# Antibody recognition of cytochrome b-c1 complex subunit 6

The target was subunit 6 of the cytochrome b-c1 complex from green plants: MADEEPVDQKKLLESICQSNCAKPRNGYEECVKRISGDDTGTMHCTGQYFDYLACIDKCVAPKLFGKLK

The starting binder was an antibody Fv: VH: QVQLVQSGAEVKKPGASVKVSCKASGYTFTSFIMHWVRQAPGQGLEWMGFIDPYDGTTKYNEKFKGKATMTSDTSASTAYMELSSLRSDDTAVYYCARSDRSSPGSMAYWGQGTTVTVSS VL: DIVMTQSPSTLSASVGDRVTITCKASQSFLEFRAWYQQKPGKAPKLLISDTSKLQSGVPSRFSGSGSGTEFTLTISSLQPDDFATYFCQQSFPGSITFGQGTKLEIK

The two are predicted to dock like this:
Amino acid sequence: MADEEPVDQKKLLESICQSNCAKPRNGYEECVKRISGDDTGTMHCTGQYFDYLACIDKCVAPKLFGKLK
Amino acid sequence: QVQLVQSGAEVKKPGASVKVSCKASGYTFTSFIMHWVRQAPGQGLEWMGFIDPYDGTTKYNEKFKGKATMTSDTSASTAYMELSSLRSDDTAVYYCARSDRSSPGSMAYWGQGTTVTVSS
Amino acid sequence: DIVMTQSPSTLSASVGDRVTITCKASQSFLEFRAWYQQKPGKAPKLLISDTSKLQSGVPSRFSGSGSGTEFTLTISSLQPDDFATYFCQQSFPGSITFGQGTKLEIK
């Protein structure tokens, strides 16, 4: 029988790429924790946020052809 | 008390350009991304792009590349958006919005909006 | 290109009702979803960021949740002040996309 679950492959790709991007994700989460104690309101997590999104984009784009190796 | 005050309403003819300003106060201007969002009459919100005033880095929604130009003047704590080659479907309210501290893709503070009317 | 579909377009409900507004995306990145409230003639107001993070000063009757390509805004007990249009938003690398909006009307 042919592979029947393309929709499940998209969910699987998100899970795999979140795992593969755990390092920048941890950097973002640590930044969020760090700024929660910042009374000045000047700290932010812009770089960490976009580093994580870039990792996810880099992981997801080549895998959208519906195949996992 | 973060405040974003935008320039006043504009009426333009097709083919003209317009430059909308957004003066920020109540926070360190260079510390936060400034988004631009438009809303055509009776329509939803459409993200146009952002500028990071720290170093001038911009990111544009592909739809607005070549149409919109985002700049900032850190000495005046002011962001700008210029629209070129105006058409009647550019009629909209244009908002500046400061990013959220922890979720920079979210827009925590908004200007009052600037209505740009392009009449044919 | 990411497509965001928000439903319903108009929602009529009574004070005290539990209401849910749904947003579906053509692609999903799990936590970077937001909800905004907009009243006529005013700028949008951020209610929820990162799928479920309630913004300061937003009443606790507002909550967000979601997984995969679908996420929701819930108002647990509708109040008169909640008359507004609500927009969902999702952040992707390279773009930010809003839903078309849901107009919430009180019966």

The site was mostly helical. Target Y28, Y49, F50 and Y52 offered aromatic surface, beside a loop that included D38 and H44. Numbering runs sequentially along each chain, and antibody residues are labelled heavy or light.

All structures and effects on binding were computed, and none was measured. Each candidate was compared with the working design, the best variant so far, and a replacement was carried forward only where stated.

## Heavy CDR3 and light CDR3

In the first candidate, heavy P104V, the modelled interaction became weaker. The proline had rested against target T46 and Y49, whereas the valine variant could not be placed reliably. Proline restricts its own backbone, so it may have shaped the loop as well as supplying contact surface.

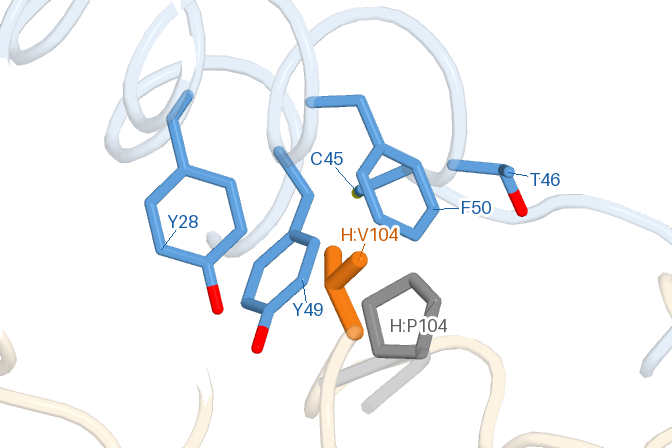
Heavy P104V is overlaid on the earlier pose, with the old side chain gray, the new one orange, and target Y28, C45, T46, Y49 and F50 blue. In every panel, a dashed line is a polar contact in that particular model; the text counts only contacts that most of the models share.

With light S91Y, the modelled interface deteriorated. The serine had formed a hydrogen bond with target Y49, and no dependable arrangement emerged for the variant. Tyrosine also carries a hydroxyl, but at the far end of a ring, probably too far out to preserve that bond.

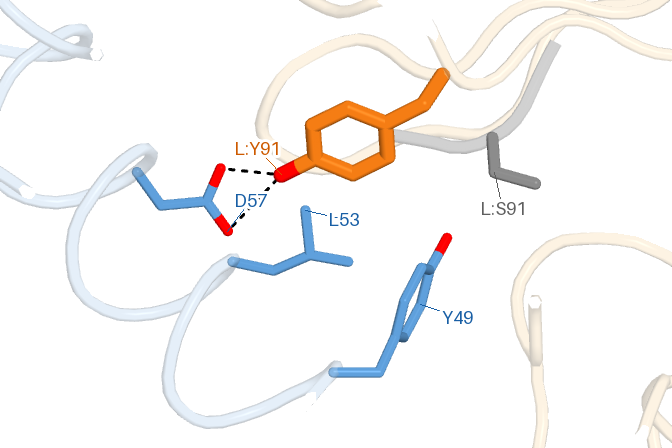
Light S91Y is shown beside target Y49, L53 and D57.

Heavy S102D weakened the modelled interaction. The serine had touched target V32 and made a backbone hydrogen bond to target Y28. The aspartate's contacts were uncertain, but a charge beside a nonpolar valine would plausibly have been costly to strip of water.

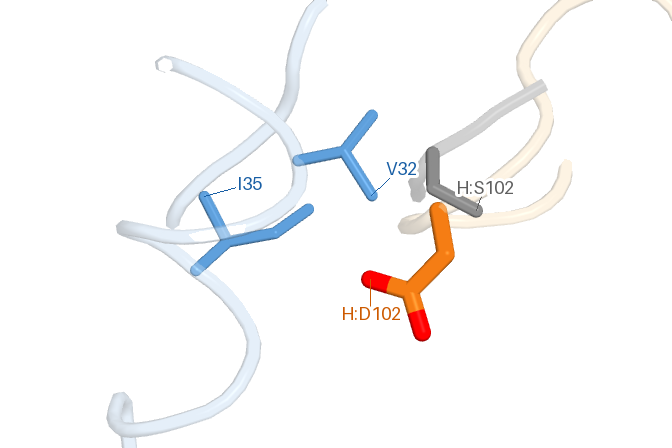
Heavy S102D is superimposed on the earlier pose near target V32 and I35.

The modelled interface deteriorated with heavy P104I. Proline's packing against target T46 and Y49 gave way to a poorly defined complex. Isoleucine and valine are both nonpolar and branched near the backbone, so the two results suggested that hydrophobicity could not substitute for proline's ring.

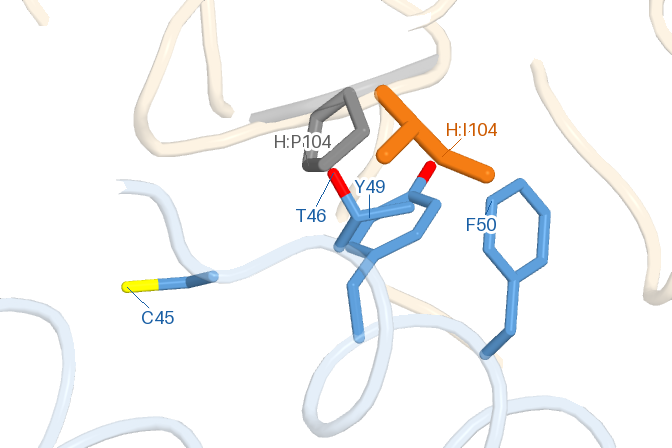
Heavy P104I is laid onto the earlier pose beside target C45, T46, Y49 and F50.

Heavy S102E gave a weaker modelled interaction. It was unclear whether the serine's contacts with target Y28 and V32 survived, because the predicted placement was unreliable. Glutamate reaches farther than aspartate, yet both fell short of serine, consistent with a preference for a small, neutral residue.

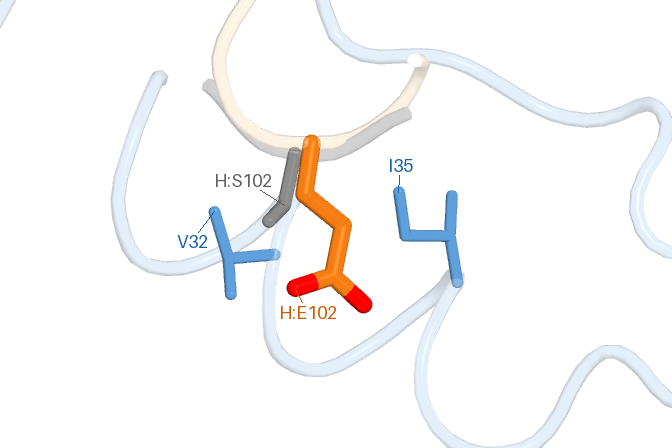
Heavy S102E appears with target V32 and I35.

After light S91R, the modelled interaction was weaker. The serine's hydrogen bond to target Y49 had no clear successor in an uncertain structure. Arginine and tyrosine differ in chemistry but are both large, which made crowding a reasonable explanation for both results.

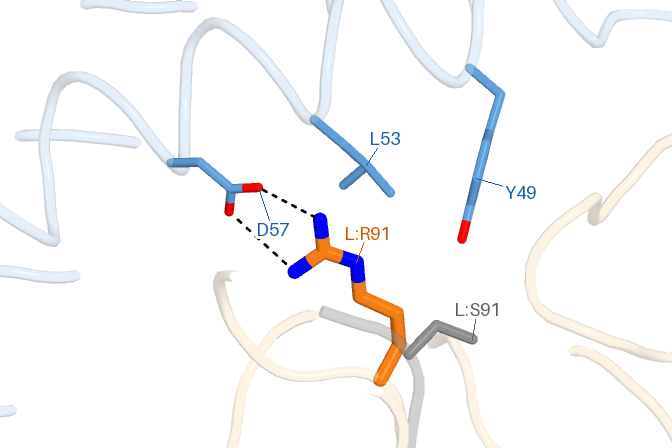
Light S91R is drawn next to target Y49, L53 and D57.

Heavy R101N made the modelled interface deteriorate. The arginine had formed a salt bridge with target D38, hydrogen-bonded to the backbone of target I35 and M43, and lain against target I35 and G41. Its own backbone had paired with that of target C45. The variant's geometry remained unresolved, but short, neutral asparagine presumably lacked the reach and charge to maintain this network.

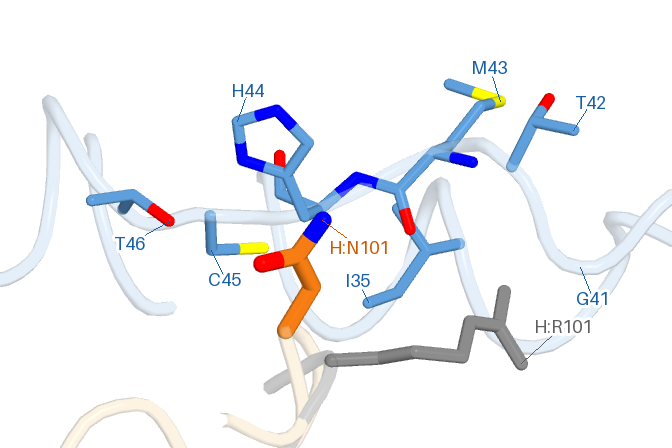
Heavy R101N is overlaid on the earlier pose with target I35 and G41 through T46.

With light P93V, the modelled interaction became stronger, and the replacement entered the working design. Proline had contacted target L53 and D57, while valine met target E14 and I56. Light F29, meanwhile, lost its contact with target I56. The change of partners suggested that the light chain had settled differently, so the gain may have extended beyond the valine's own packing.

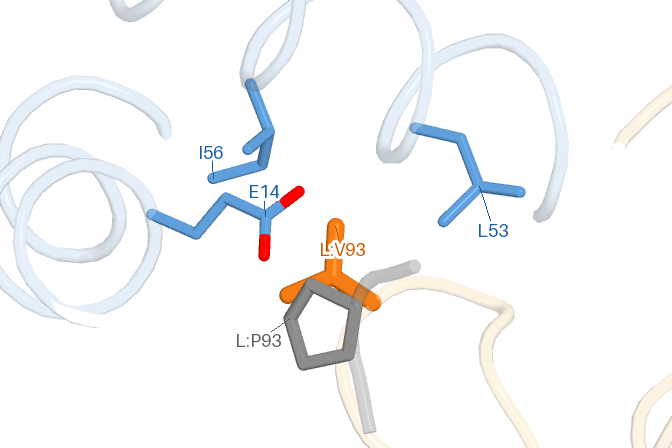
Light P93V is shown near target E14, L53 and I56, with the old binder laid onto the new pose.

## The light-chain loops against the helices

Light F32R weakened the modelled interaction relative to this updated design. There the phenylalanine had leaned on target Y28, but the arginine variant found no convincing position. Exchanging an aromatic ring for a flexible, charged chain probably sacrificed useful packing against the tyrosine.

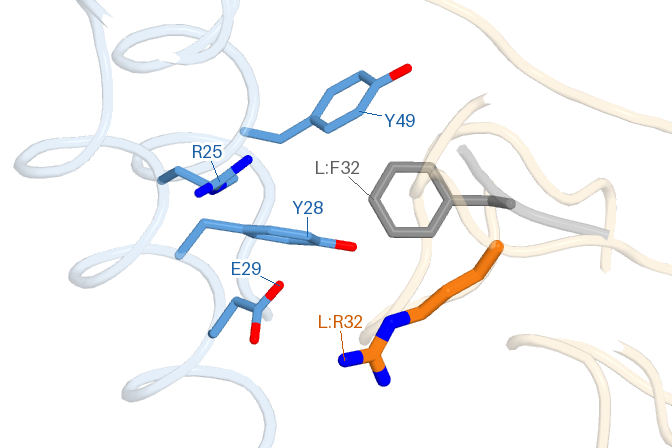
Light F32R appears among target R25, Y28, E29 and Y49.

In the candidate carrying light V93F, the modelled interface deteriorated. Valine had fitted against target E14 and I56, whereas phenylalanine's contacts could not be trusted. Since valine outperformed both proline and phenylalanine, the position seemed to suit a compact nonpolar group without proline's backbone constraint.

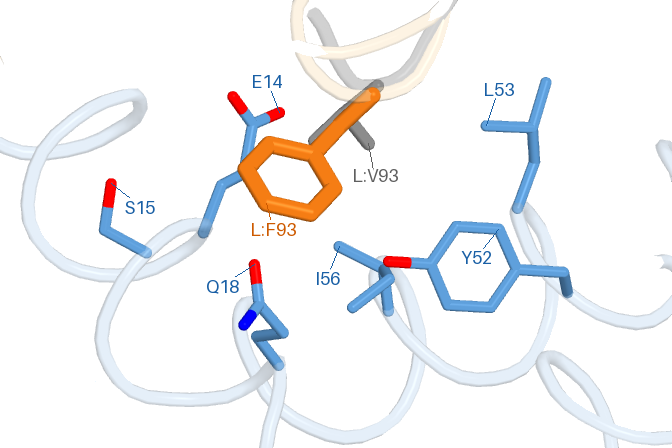
Light V93F is drawn with target E14, S15, Q18, Y52, L53 and I56.

Light E31L left the modelled interaction weaker. Glutamate had made a salt bridge with target R25 and hydrogen bonds with target Q18 and Y52, while also resting against that tyrosine. The variant's placement was doubtful, but leucine's side chain can make none of those polar bonds, a likely reason for the loss.

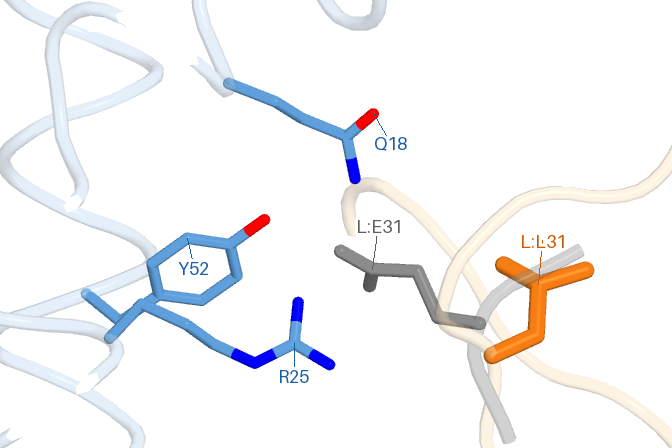
Light E31L is superimposed on the earlier pose beside target Q18, R25 and Y52.

## Heavy CDR1 and CDR2

Heavy S31D made the modelled interaction much stronger and was carried forward. Serine and aspartate both lay against target H44 and made a backbone hydrogen bond to target T46, so the contacts did not explain the large gain. An electrostatic attraction between the carboxylate and the histidine was possible, although no salt bridge appeared.

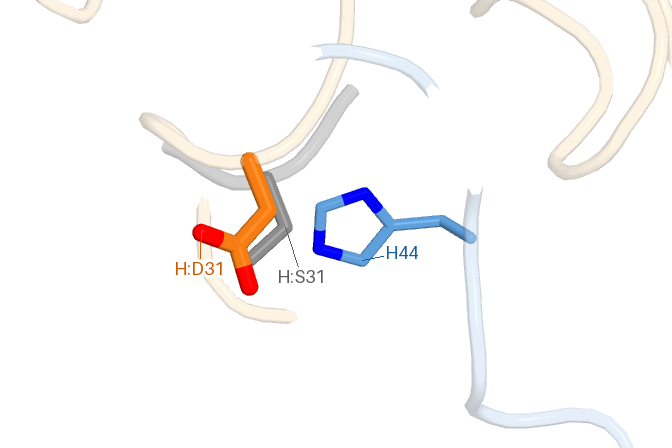
Heavy S31D is shown next to target H44.

The modelled interface improved with heavy D52Y, which also joined the working design. Aspartate had touched target F50, and tyrosine kept that contact while reaching target T46 as well. A broad aromatic ring probably covered the phenylalanine and the neighboring threonine better than a small, strongly hydrated acid.

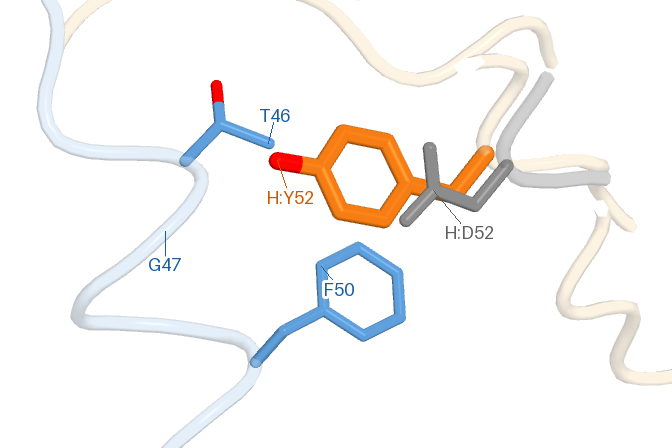
Heavy D52Y appears beside target T46, G47 and F50.

With heavy D31L, the modelled interaction became far weaker. Leucine retained both the packing against target H44 and the backbone hydrogen bond to target T46, so the contacts again offered no explanation. Aspartate's advantage over both serine and leucine pointed tentatively to its negative charge.

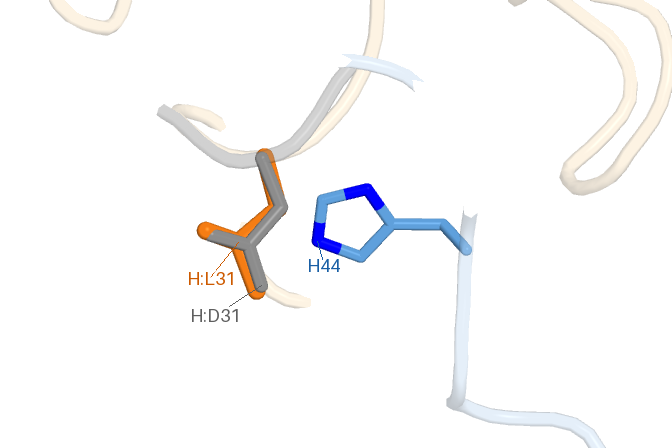
Heavy D31L is drawn with target H44.

## Light CDR1 opposite target R25

Light E31K caused the modelled interface to deteriorate sharply. Glutamate had engaged target Q18, R25 and Y52, but no reliable complex was predicted with lysine. In the earlier arrangement, lysine would have put a positive charge near target R25, presumably turning attraction into repulsion. Together with the leucine result, this argued for an acidic side chain.

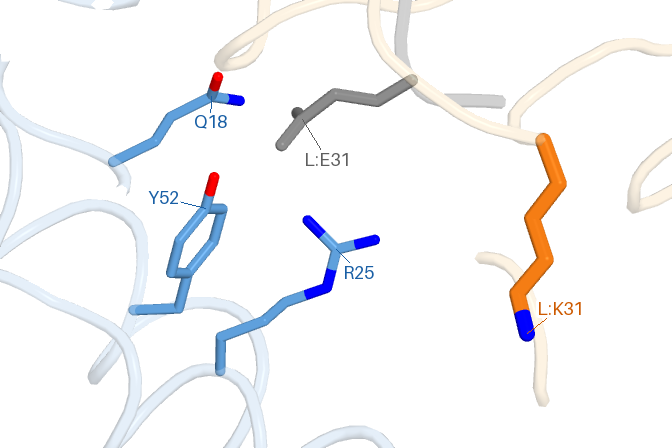
Light E31K is overlaid on the earlier pose near target Q18, R25 and Y52.

## The interface as a whole

The best design overall combined light P93V, heavy S31D and heavy D52Y: VH: QVQLVQSGAEVKKPGASVKVSCKASGYTFTDFIMHWVRQAPGQGLEWMGFIYPYDGTTKYNEKFKGKATMTSDTSASTAYMELSSLRSDDTAVYYCARSDRSSPGSMAYWGQGTTVTVSS VL: DIVMTQSPSTLSASVGDRVTITCKASQSFLEFRAWYQQKPGKAPKLLISDTSKLQSGVPSRFSGSGSGTEFTLTISSLQPDDFATYFCQQSFVGSITFGQGTKLEIK

Its modelled interaction was much stronger than that of the starting design, and its interface was predicted with confidence. Light F29 now lay against target V7, K11, L12 and S15, and light F92 against target K11, E14 and S15. Some like charges sat close together, with heavy K59 and K65 near target K10 and light D1 near target D8, but no candidate tested their effect.

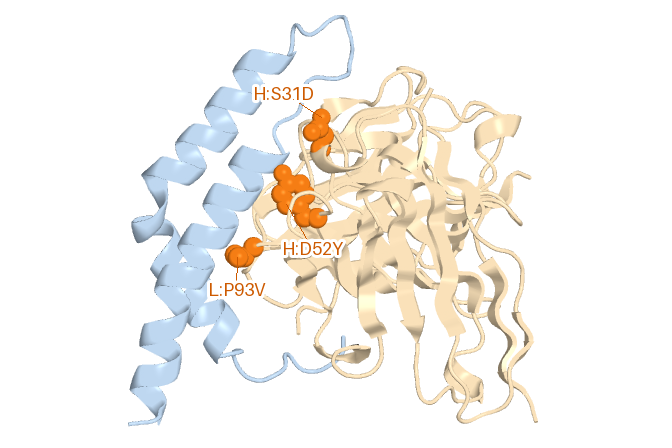
The final complex is shown with the target pale blue, the binder pale orange, and the side chains that differ from the start as orange spheres.

On the heavy chain, the predictions favored arginine at 101 to reach target D38 and the nearby backbone, supported by a small, neutral serine at 102 and proline at 104. They strongly favored aspartate at heavy 31 beside target H44, and preferred an aromatic tyrosine at heavy 52 against target T46 and F50. On the light chain, they favored glutamate at 31 opposite target R25, phenylalanine at 32 against target Y28, and a compact valine at 93 against target E14 and I56. Serine was preferred at light 91, though it was tested only in the starting arrangement.

The choices to avoid, by the same predictions, were acids at heavy 102, branched substitutes for heavy P104, and bulky residues at light 91 or 93. So were arginine in place of the light F32 ring and replacements that removed or reversed the charge of heavy R101, heavy D31 or light E31.